# A nanobody against PhoU from a Clostridia bacterium

Target, the phosphate-specific transport system accessory protein PhoU (possibly one domain of it): MELSRADARRMGGAYHVLSDIERVGDHAQNIAEYAQRCRTGTVVFSQEAIAELQQLTALVDEILDLSFSYYMKEIDLDLAAIEEKEEHIDELVAQFSANHVTRLNDNRCNAESGLIFSEILTDLERVADHAFNIAQAARNHR

Starting nanobody: DVQLVESGGGLVQPGGSLRLSCAASESIDPKAYMAWYRQGPGEQRELVAVIDSKGRTGYADSVKGRFTISRDNAKNMVYLLMSNLRPEDTAVYYCNRISGEPWGQGTQVTVSS

A model of the two together, with the target as the first chain:
């Protein structure tokens, strides 16, 4: 098989994106494990915390779909729009982290559940960051 | 869950135009991306167009330059203006937020001579 210079650059870009995809998978696995523990009752969150996680998860699912659609050339979209969504997710992670500290200080969350909540927030933030990196890489290799 | 009702489909000749409408039963998250999808006979549902709350848009290559998505947040409405329709645009058209569920019944668009 013979490759052009353009094909070689495209393949090189794909290798860089593989790291972001692998990290998304790692974070998704961590989140799935935490969800299993919530389902079995091992970890318990307040209604406020549950609502926060539901909101953030919906936004992360959205940026993942948009970023992969952009990467796969299924849709054109101004990358600034995807970047703005990533920035909004970061703002919510910061807000929900602050709310979480307040809940811990008020003894409204046990230590194990509190640690898991913080880890879920970190994983969701990282998934959104990697989703944007995937979209950004596609723009750079057009 | 937000209920979505698509309308405006119909039978049209090649080269014709249609305007699809999508009514949401309650306020859509103003930061959510809204989208139109379509599903042809025996095909998987595919993304056609997206729009955010600020009016930024994205289109599939197959419809770029022919279709225009728009949004009226005050009325909880999303629209798809389809121009220069082709037989391959024949499908059931659905609106939803990106990654959203549930789906509406869709509106049938048929382009036939």
């Amino acid at each position: 098989m013979e490759l052009s210079r353009a094909d070689a650059r495209r393949m090189g870009g794909a290798y860089h994106v593989l790291s972001d995809i692998e990290r998304v998978g790692d974070h998704a696995q961590n989140i799935a494990e935490y969800a299993q523990r919530c389902r079995t009752g091992t970890v318990v969150f307040s209604q406020e915390a549950i609502a926060e996680l539901q909101q953030l998860t919906a936004l992360v699912d959205e940026i993942l779909d948009l970023s992969f659609s952009y990467y796969m050339k299924e849709i054109d979209l101004d990358l600034a729009a995807i970047e703005e969504k990533e920035e909004h997710i970061d703002e919510l992670v910061a807000q929900f982290s602050a709310n979480h500290v307040t809940r811990l200080n008020d003894n409204r969350c046990n230590a194990e559940s509190g640690l898991i909540f913080s880890e879920i927030l970190t994983d969701l933030e990282r998934v959104a960051d990697h989703a944007f990196n995937i979209a950004q890489a596609a723009r750079n290799h057009r | 869950d937000v209920q979505l009702v698509e309308s405006g489909g119909g039978l049209v000749q090649p080269g014709g135009s249609l305007r699809l409408s999508c009514a949401a039963s309650e306020s859509i998250d103003p930061k959510a991306y809204m989208a139109w999808y379509r599903q042809g006979p025996g095909e998987q549902r595919e993304l056609v167009a997206v729009i955010d709350s600020k009016g930024r848009t994205g289109y599939a290559d197959s419809v770029k330059g022919r279709f225009t998505i728009s949004r009226d947040n005050a009325k909880n409405m999303v629209y798809l203006l389809m121009s220069n329709l082709r037989p391959e645009d024949t499908a059931v058209y659905y609106c939803n937020r990106i990654s959203g569920e549930p789906w509406g019944q869709g509106t049938q668009v048929t382009v036939s001579s």

Every structure and outcome here is computed, and none is measured. Residues are numbered sequentially along each chain, without an antibody numbering scheme.

## The site

The target offers two helical stretches, Ala58 to Ser69 and Ala81 to His88, and a loop from Glu74 to Leu77. Acidic side chains lie among hydrophobic ones such as Leu66, Ile75 and Leu77.

The binder's CDR1 starts out against both helical stretches, and CDR3 meets target Asp61, Glu62, Asp65 and Leu66. CDR2 reaches from target Glu84 to the loop, which framework residues Leu47 and Lys64 also touch. Each round alters the running best, initially the starting nanobody.

## CDR2 along the target loop

Round 1 tries V50P/G58A, and the sequence is predicted to bind more loosely. Binder Val50 packs against target Ile75, while Gly58 only grazes the loop. The variant has no reliable pose, so its contacts cannot be read. Proline removes a backbone NH and alanine restricts a flexible position, and either could distort this part of the binder.

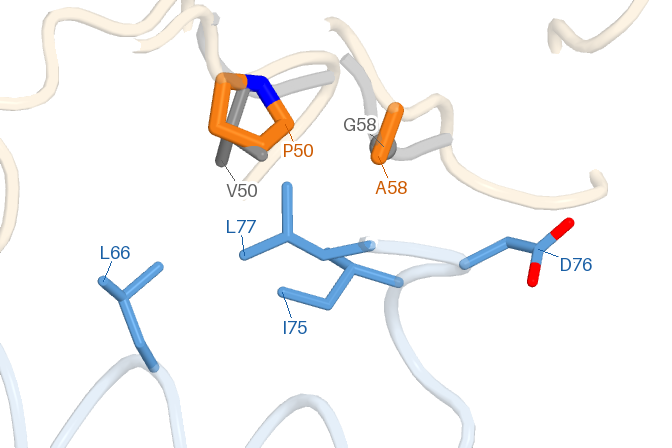
V50P/G58A beside target Leu66, Ile75, Asp76 and Leu77, with old side chains gray, new ones orange and target residues blue. Only one of the repeated predictions is pictured each time, with dashes for its possible hydrogen bonds; only those that persist from model to model count as bonds in the text.

In round 2, T57I has lower predicted affinity than the running best. Binder Thr57 just brushes target Asp76, Leu77 and Asp78, and with isoleucine the binder cannot be placed confidently. A larger, nonpolar group may sit poorly at this acidic edge, though such slight contacts explain little.

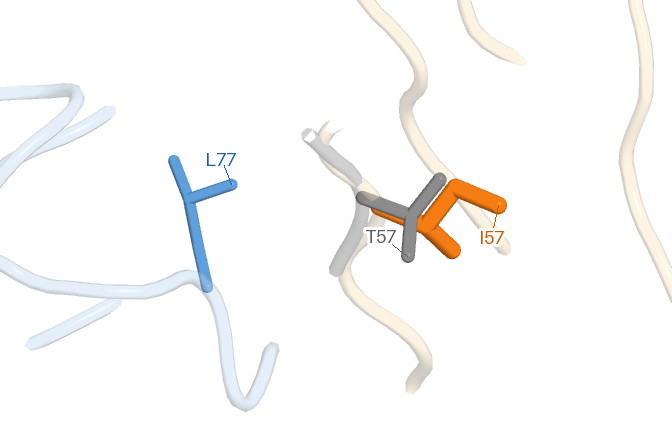
T57I near target Leu77.

Round 3 brings K54P/Y59W, a weaker predicted hit. Binder Lys54 forms a salt bridge with target Glu84, and the backbone of Tyr59 hydrogen-bonds to target Asp76. No dependable pose emerges afterward. Proline cannot keep the salt bridge and tryptophan adds bulk by the loop, but their effects are not separable.

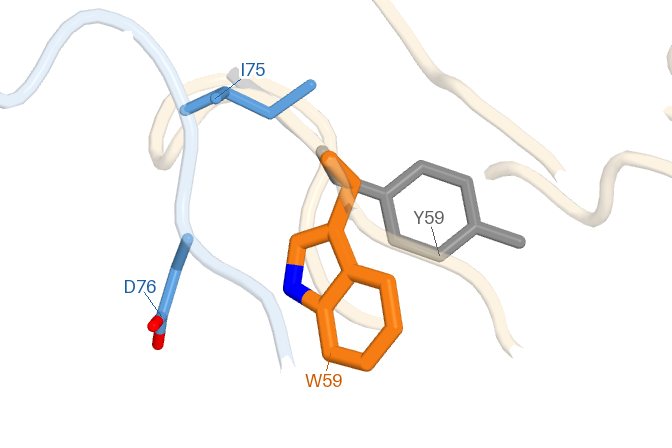
Y59W beside target Ile75 and Asp76.

## The CDRs across the helices and loop

Round 4 tests S53G/R56Q/S99A, which is predicted to bind more tightly. Binder position 53 makes no steady contact before or after. Arg56 packs on target Ala81 and forms a salt bridge with Glu84, whereas Gln56 hydrogen-bonds to that glutamate. Binder Ser99 hydrogen-bonds to target Asp65 and the Asp61 backbone, while Ala99 simply packs against both residues. The backbone of binder Lys31 also gains a hydrogen bond to target Lys85.

Exposed polar contacts compete with water, so giving them up may cost little. No one substitution can take the credit, and all three enter the running best.

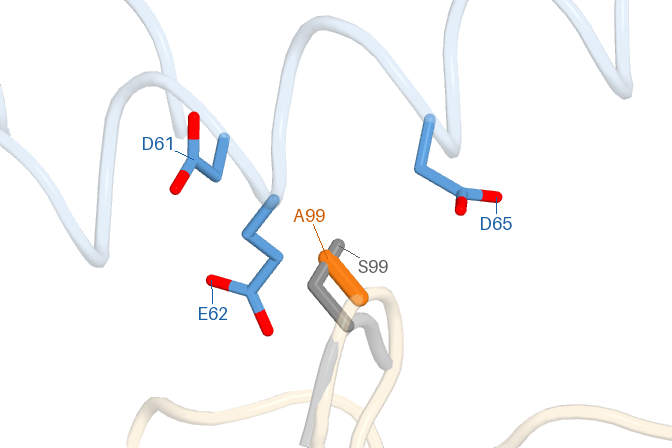
S99A against target Asp61, Glu62 and Asp65.

For Y33N/V50L/I98P in round 5, computed affinity is far lower. In the running best, binder Tyr33 packs on target Glu62, Leu66, Leu77 and Lys85, and its backbone hydrogen-bonds to Glu62. Binder Val50 rests on target Ile75 and Leu77, and Ile98 on Glu62, Asp65 and Leu66. The variant finds no convincing pose, plausibly because much of the hydrophobic packing is disturbed at once.

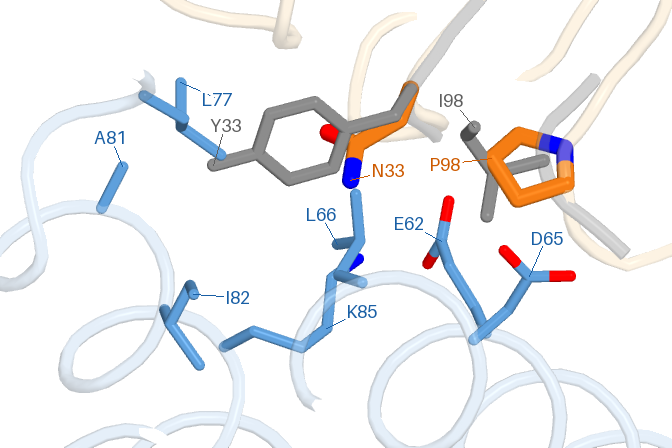
Y33N/I98P laid onto the earlier design's pose, with target Glu62, Asp65, Leu66, Leu77, Ala81, Ile82 and Lys85.

Round 6 makes Y59L, giving a weaker predicted hit than the running best. Binder Leu59 keeps the backbone hydrogen bonding to target Asp76 that tyrosine has, so the contacts do not account for the loss. The tyrosine ring may support the binder's own local structure.

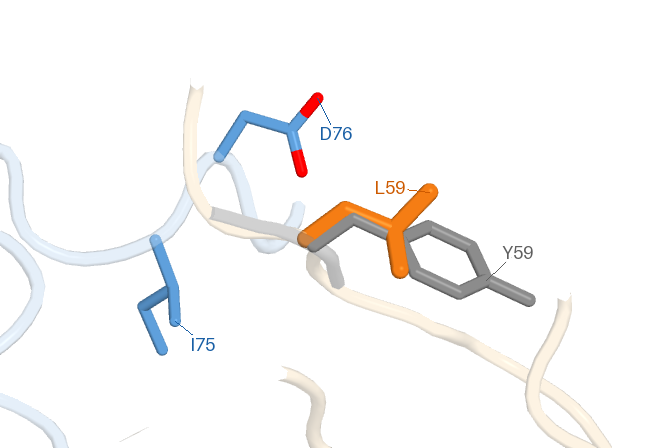
Y59L beside target Ile75 and Asp76.

The round 7 sequence, containing Y33L/I98N/A99R, is modelled to bind much more loosely. No trustworthy pose remains. Binder position 33 loses its ring, a polar amide replaces Ile98 next to target Leu66, and a long arginine replaces the small Ala99. Arginine could in principle pair with target Asp61 or Asp65, but any such benefit does not rescue this combination.

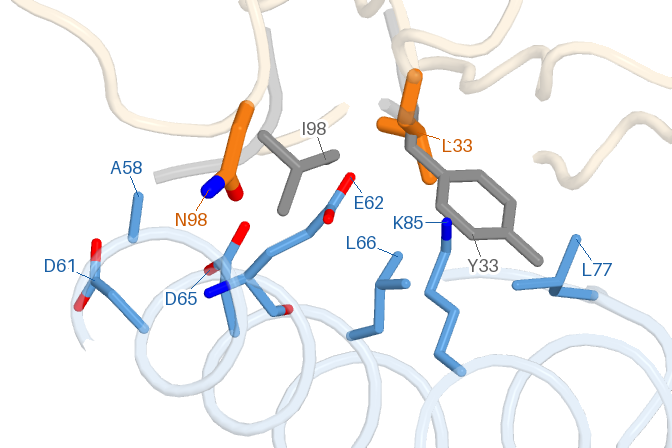
Y33L/I98N with target Ala58, Asp61, Glu62, Asp65, Leu66, Leu77 and Lys85.

Round 8 pairs V50Y/I98L, and predicted affinity falls far below the running best. The variant's placement is uncertain. Tyrosine needs much more room than binder Val50 takes against target Ile75 and Leu77, and leucine branches differently from Ile98 against Leu66. Shape may matter as well as hydrophobicity, though either substitution could be responsible.

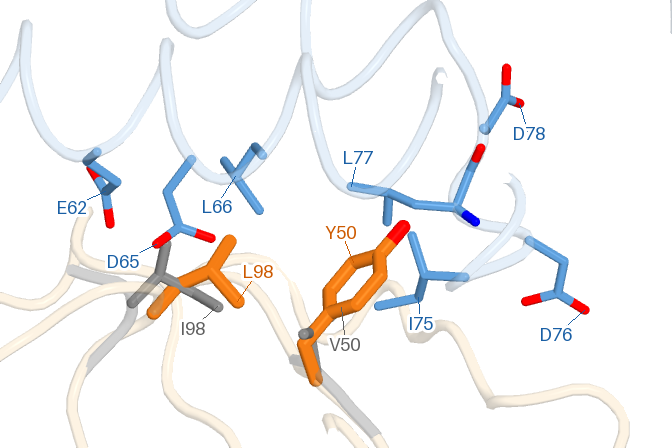
V50Y/I98L laid onto the earlier design's pose, with target Glu62, Asp65, Leu66, Ile75, Asp76, Leu77 and Asp78.

## CDR1 and neighbouring CDR2 and CDR3 positions

In round 9, the binder with A32F is a stronger predicted hit. Binder Ala32 hardly reaches target Glu62 and Lys85, whereas Phe32 packs on Ala58, Leu59 and Glu62. The ring appears to cover nonpolar helix surface that alanine leaves unused, outweighing the loss of binder Ala99's packing on target Asp65. The gain belongs to this substitution alone, and it joins the running best.

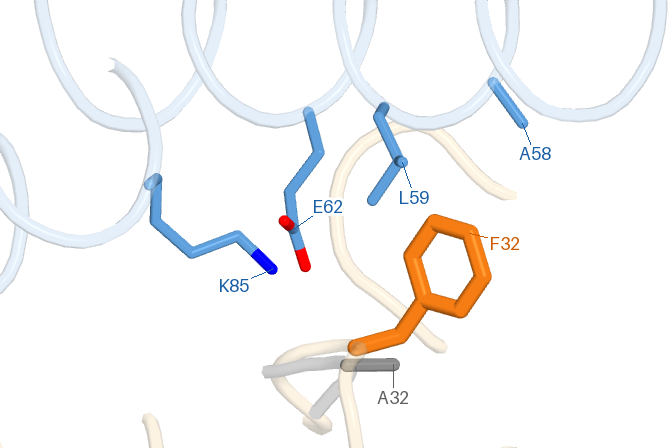
A32F against target Ala58, Leu59, Glu62 and Lys85.

Round 10 tries Y33W/Q56R/T57A, predicted to bind about as tightly as the running best. Binder Trp33 keeps tyrosine's contacts with target Glu62, Leu66 and Leu77, but packs on Ala81 in place of Lys85. Binder Arg56 regains its packing on target Ala81 and its salt bridge to Glu84, while Ala57 loses threonine's faint touch on Leu77.

Elsewhere, binder Tyr59 loses part of its hydrogen bonding to target Asp76, and the binder's own Asp61 comes close to that like charge. Gains and losses may cancel, and the running best stays as it is.

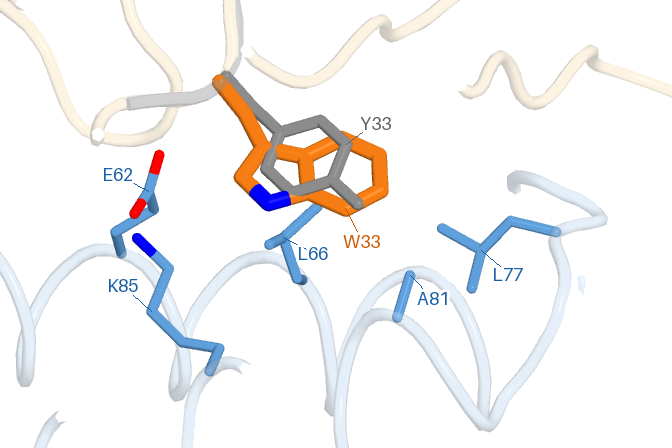
Y33W with target Glu62, Leu66, Leu77, Ala81 and Lys85.

With K31L/G58M/Y59H in round 11, expected affinity is much lower. Binder Lys31 packs on target His88 and bonds through its backbone to Lys85, while Gly58 and Tyr59 line the target loop. The variant gives no credible pose. Methionine could crowd the loop, and replacing Tyr59 is already unfavourable in round 6, but the cause is not isolated.

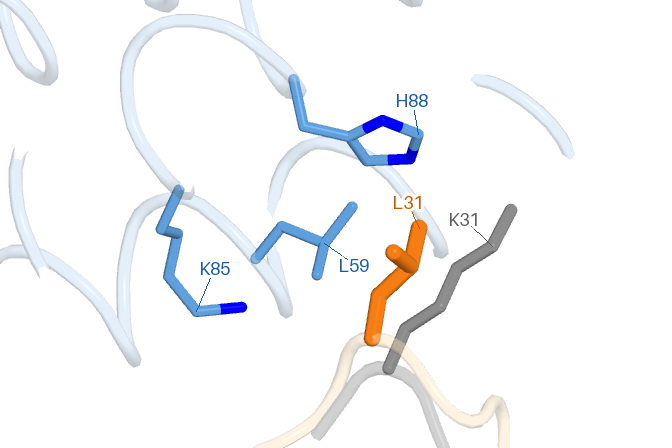
K31L near target Leu59, Lys85 and His88.

Round 12 tests Y33H/I98N, a far weaker predicted hit. Binder Tyr33 and Ile98 both pack on target Leu66, and the variant has no settled pose. Histidine is aromatic but smaller and more polar than tyrosine, and asparagine is polar too, so the pair probably covers that leucine poorly.

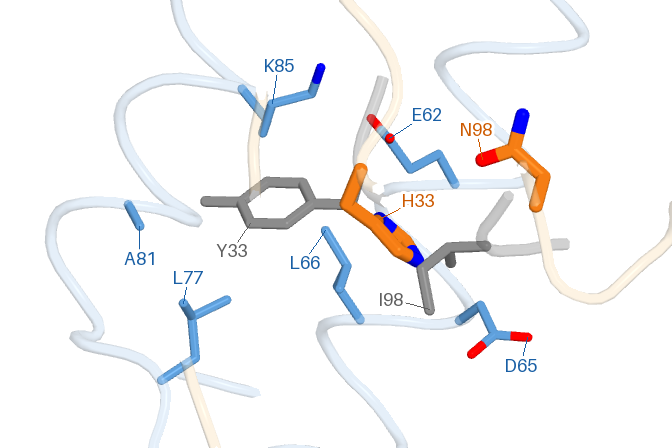
Y33H/I98N laid onto the earlier design's pose, with target Glu62, Asp65, Leu66, Leu77, Ala81 and Lys85.

In round 13, the sequence containing F32P is predicted to bind far more loosely. It gives up the binder ring that packs on target Ala58, Leu59 and Glu62, and no reliable pose is left. Since alanine here still allows a pose, proline probably does more than remove packing, perhaps bending CDR1 where positions 31 and 33 make backbone hydrogen bonds.

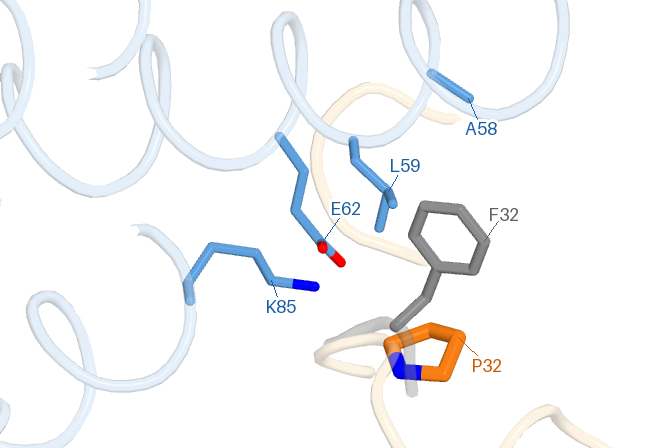
F32P with target Ala58, Leu59, Glu62 and Lys85.

Round 14 makes V50F, and computed affinity is far lower. Binder Val50 packs on target Ile75, while the phenylalanine variant cannot be positioned with confidence. Proline, leucine and tyrosine here also appear only in variants that lose ground, which suggests a snug space suited to valine's compact, branched shape.

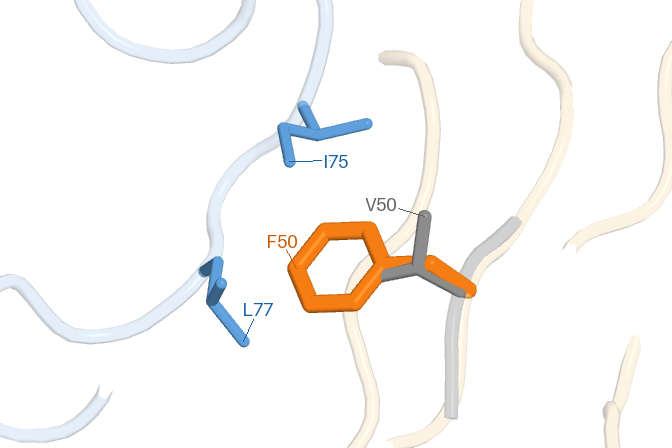
V50F laid onto the earlier design's pose, with target Ile75 and Leu77.

The round 15 binder, with K31N/Y33F, is a stronger predicted hit. Binder Asn31 keeps the backbone hydrogen bond to target Lys85 and the packing on His88. Phe33 keeps the backbone bond to target Glu62 and the packing on Glu62, Leu66, Leu77 and Lys85. Binder Val50 now also packs on target Leu77, and Gln56 on Ala81.

Dropping a hydroxyl among leucines, or a positive charge near target Lys85, may let the binder seat more closely. The two effects cannot be separated, and both substitutions are carried forward.

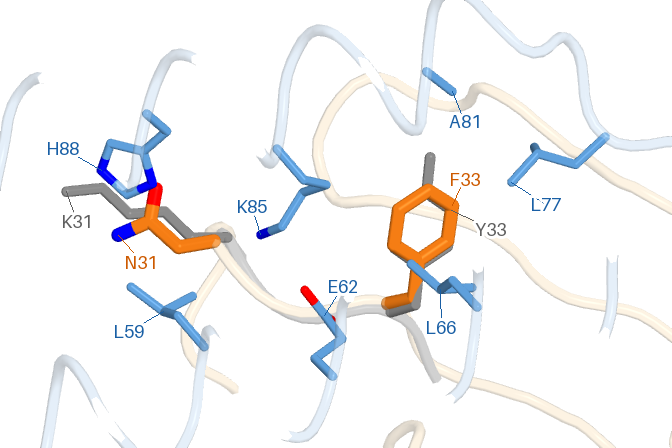
K31N/Y33F with target Leu59, Glu62, Leu66, Leu77, Ala81, Lys85 and His88.

## What the target asks of a binder

The overall best carries K31N/A32F/Y33F/S53G/R56Q/S99A. It has a confidently modelled interface and is predicted to bind far better than the starting nanobody.

Its sequence: DVQLVESGGGLVQPGGSLRLSCAASESIDPNFFMAWYRQGPGEQRELVAVIDGKGQTGYADSVKGRFTISRDNAKNMVYLLMSNLRPEDTAVYYCNRIAGEPWGQGTQVTVSS

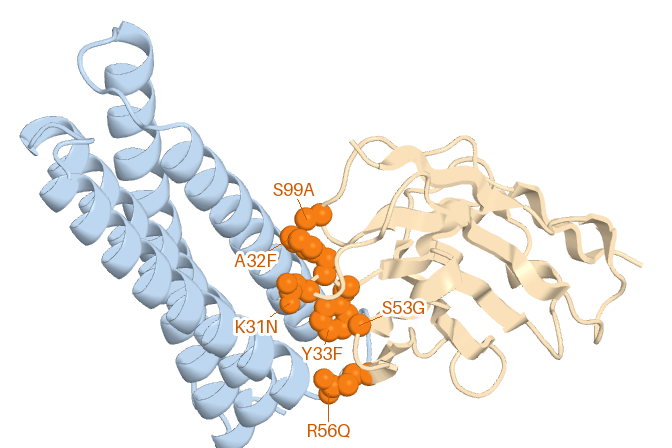
The whole final complex, with the target pale blue, the binder pale orange and side chains that differ from the start as orange spheres.

The predictions favor hydrophobic packing at the centre of this acidic site. Binder Phe32 covers target Ala58 and Leu59, and position 33 suits a large aromatic ring over Leu66 and Leu77: phenylalanine in the best design, with tyrosine and tryptophan also accommodated. Compact Val50 fits against target Ile75 and Leu77. Binder Ile98 on target Leu66 looks worth keeping, although it is never changed alone.

Around this centre, the favored design keeps salt bridges from binder Lys54 to target Glu84 and from binder Lys64 to target Asp76. Binder Tyr59 holds the loop through its backbone, yet its side chain also seems to matter. Neutral Asn31 and Gln56 and small Ala99 serve at the edges, so not every acidic residue needs a positive partner.

The predictions disfavor proline at binder position 32, phenylalanine at 50, isoleucine at 57 and leucine at 59. On the weaker evidence of combined substitutions, they also argue against other prolines at the interface, replacing Gly58, and smaller or more polar side chains at 33 and 98.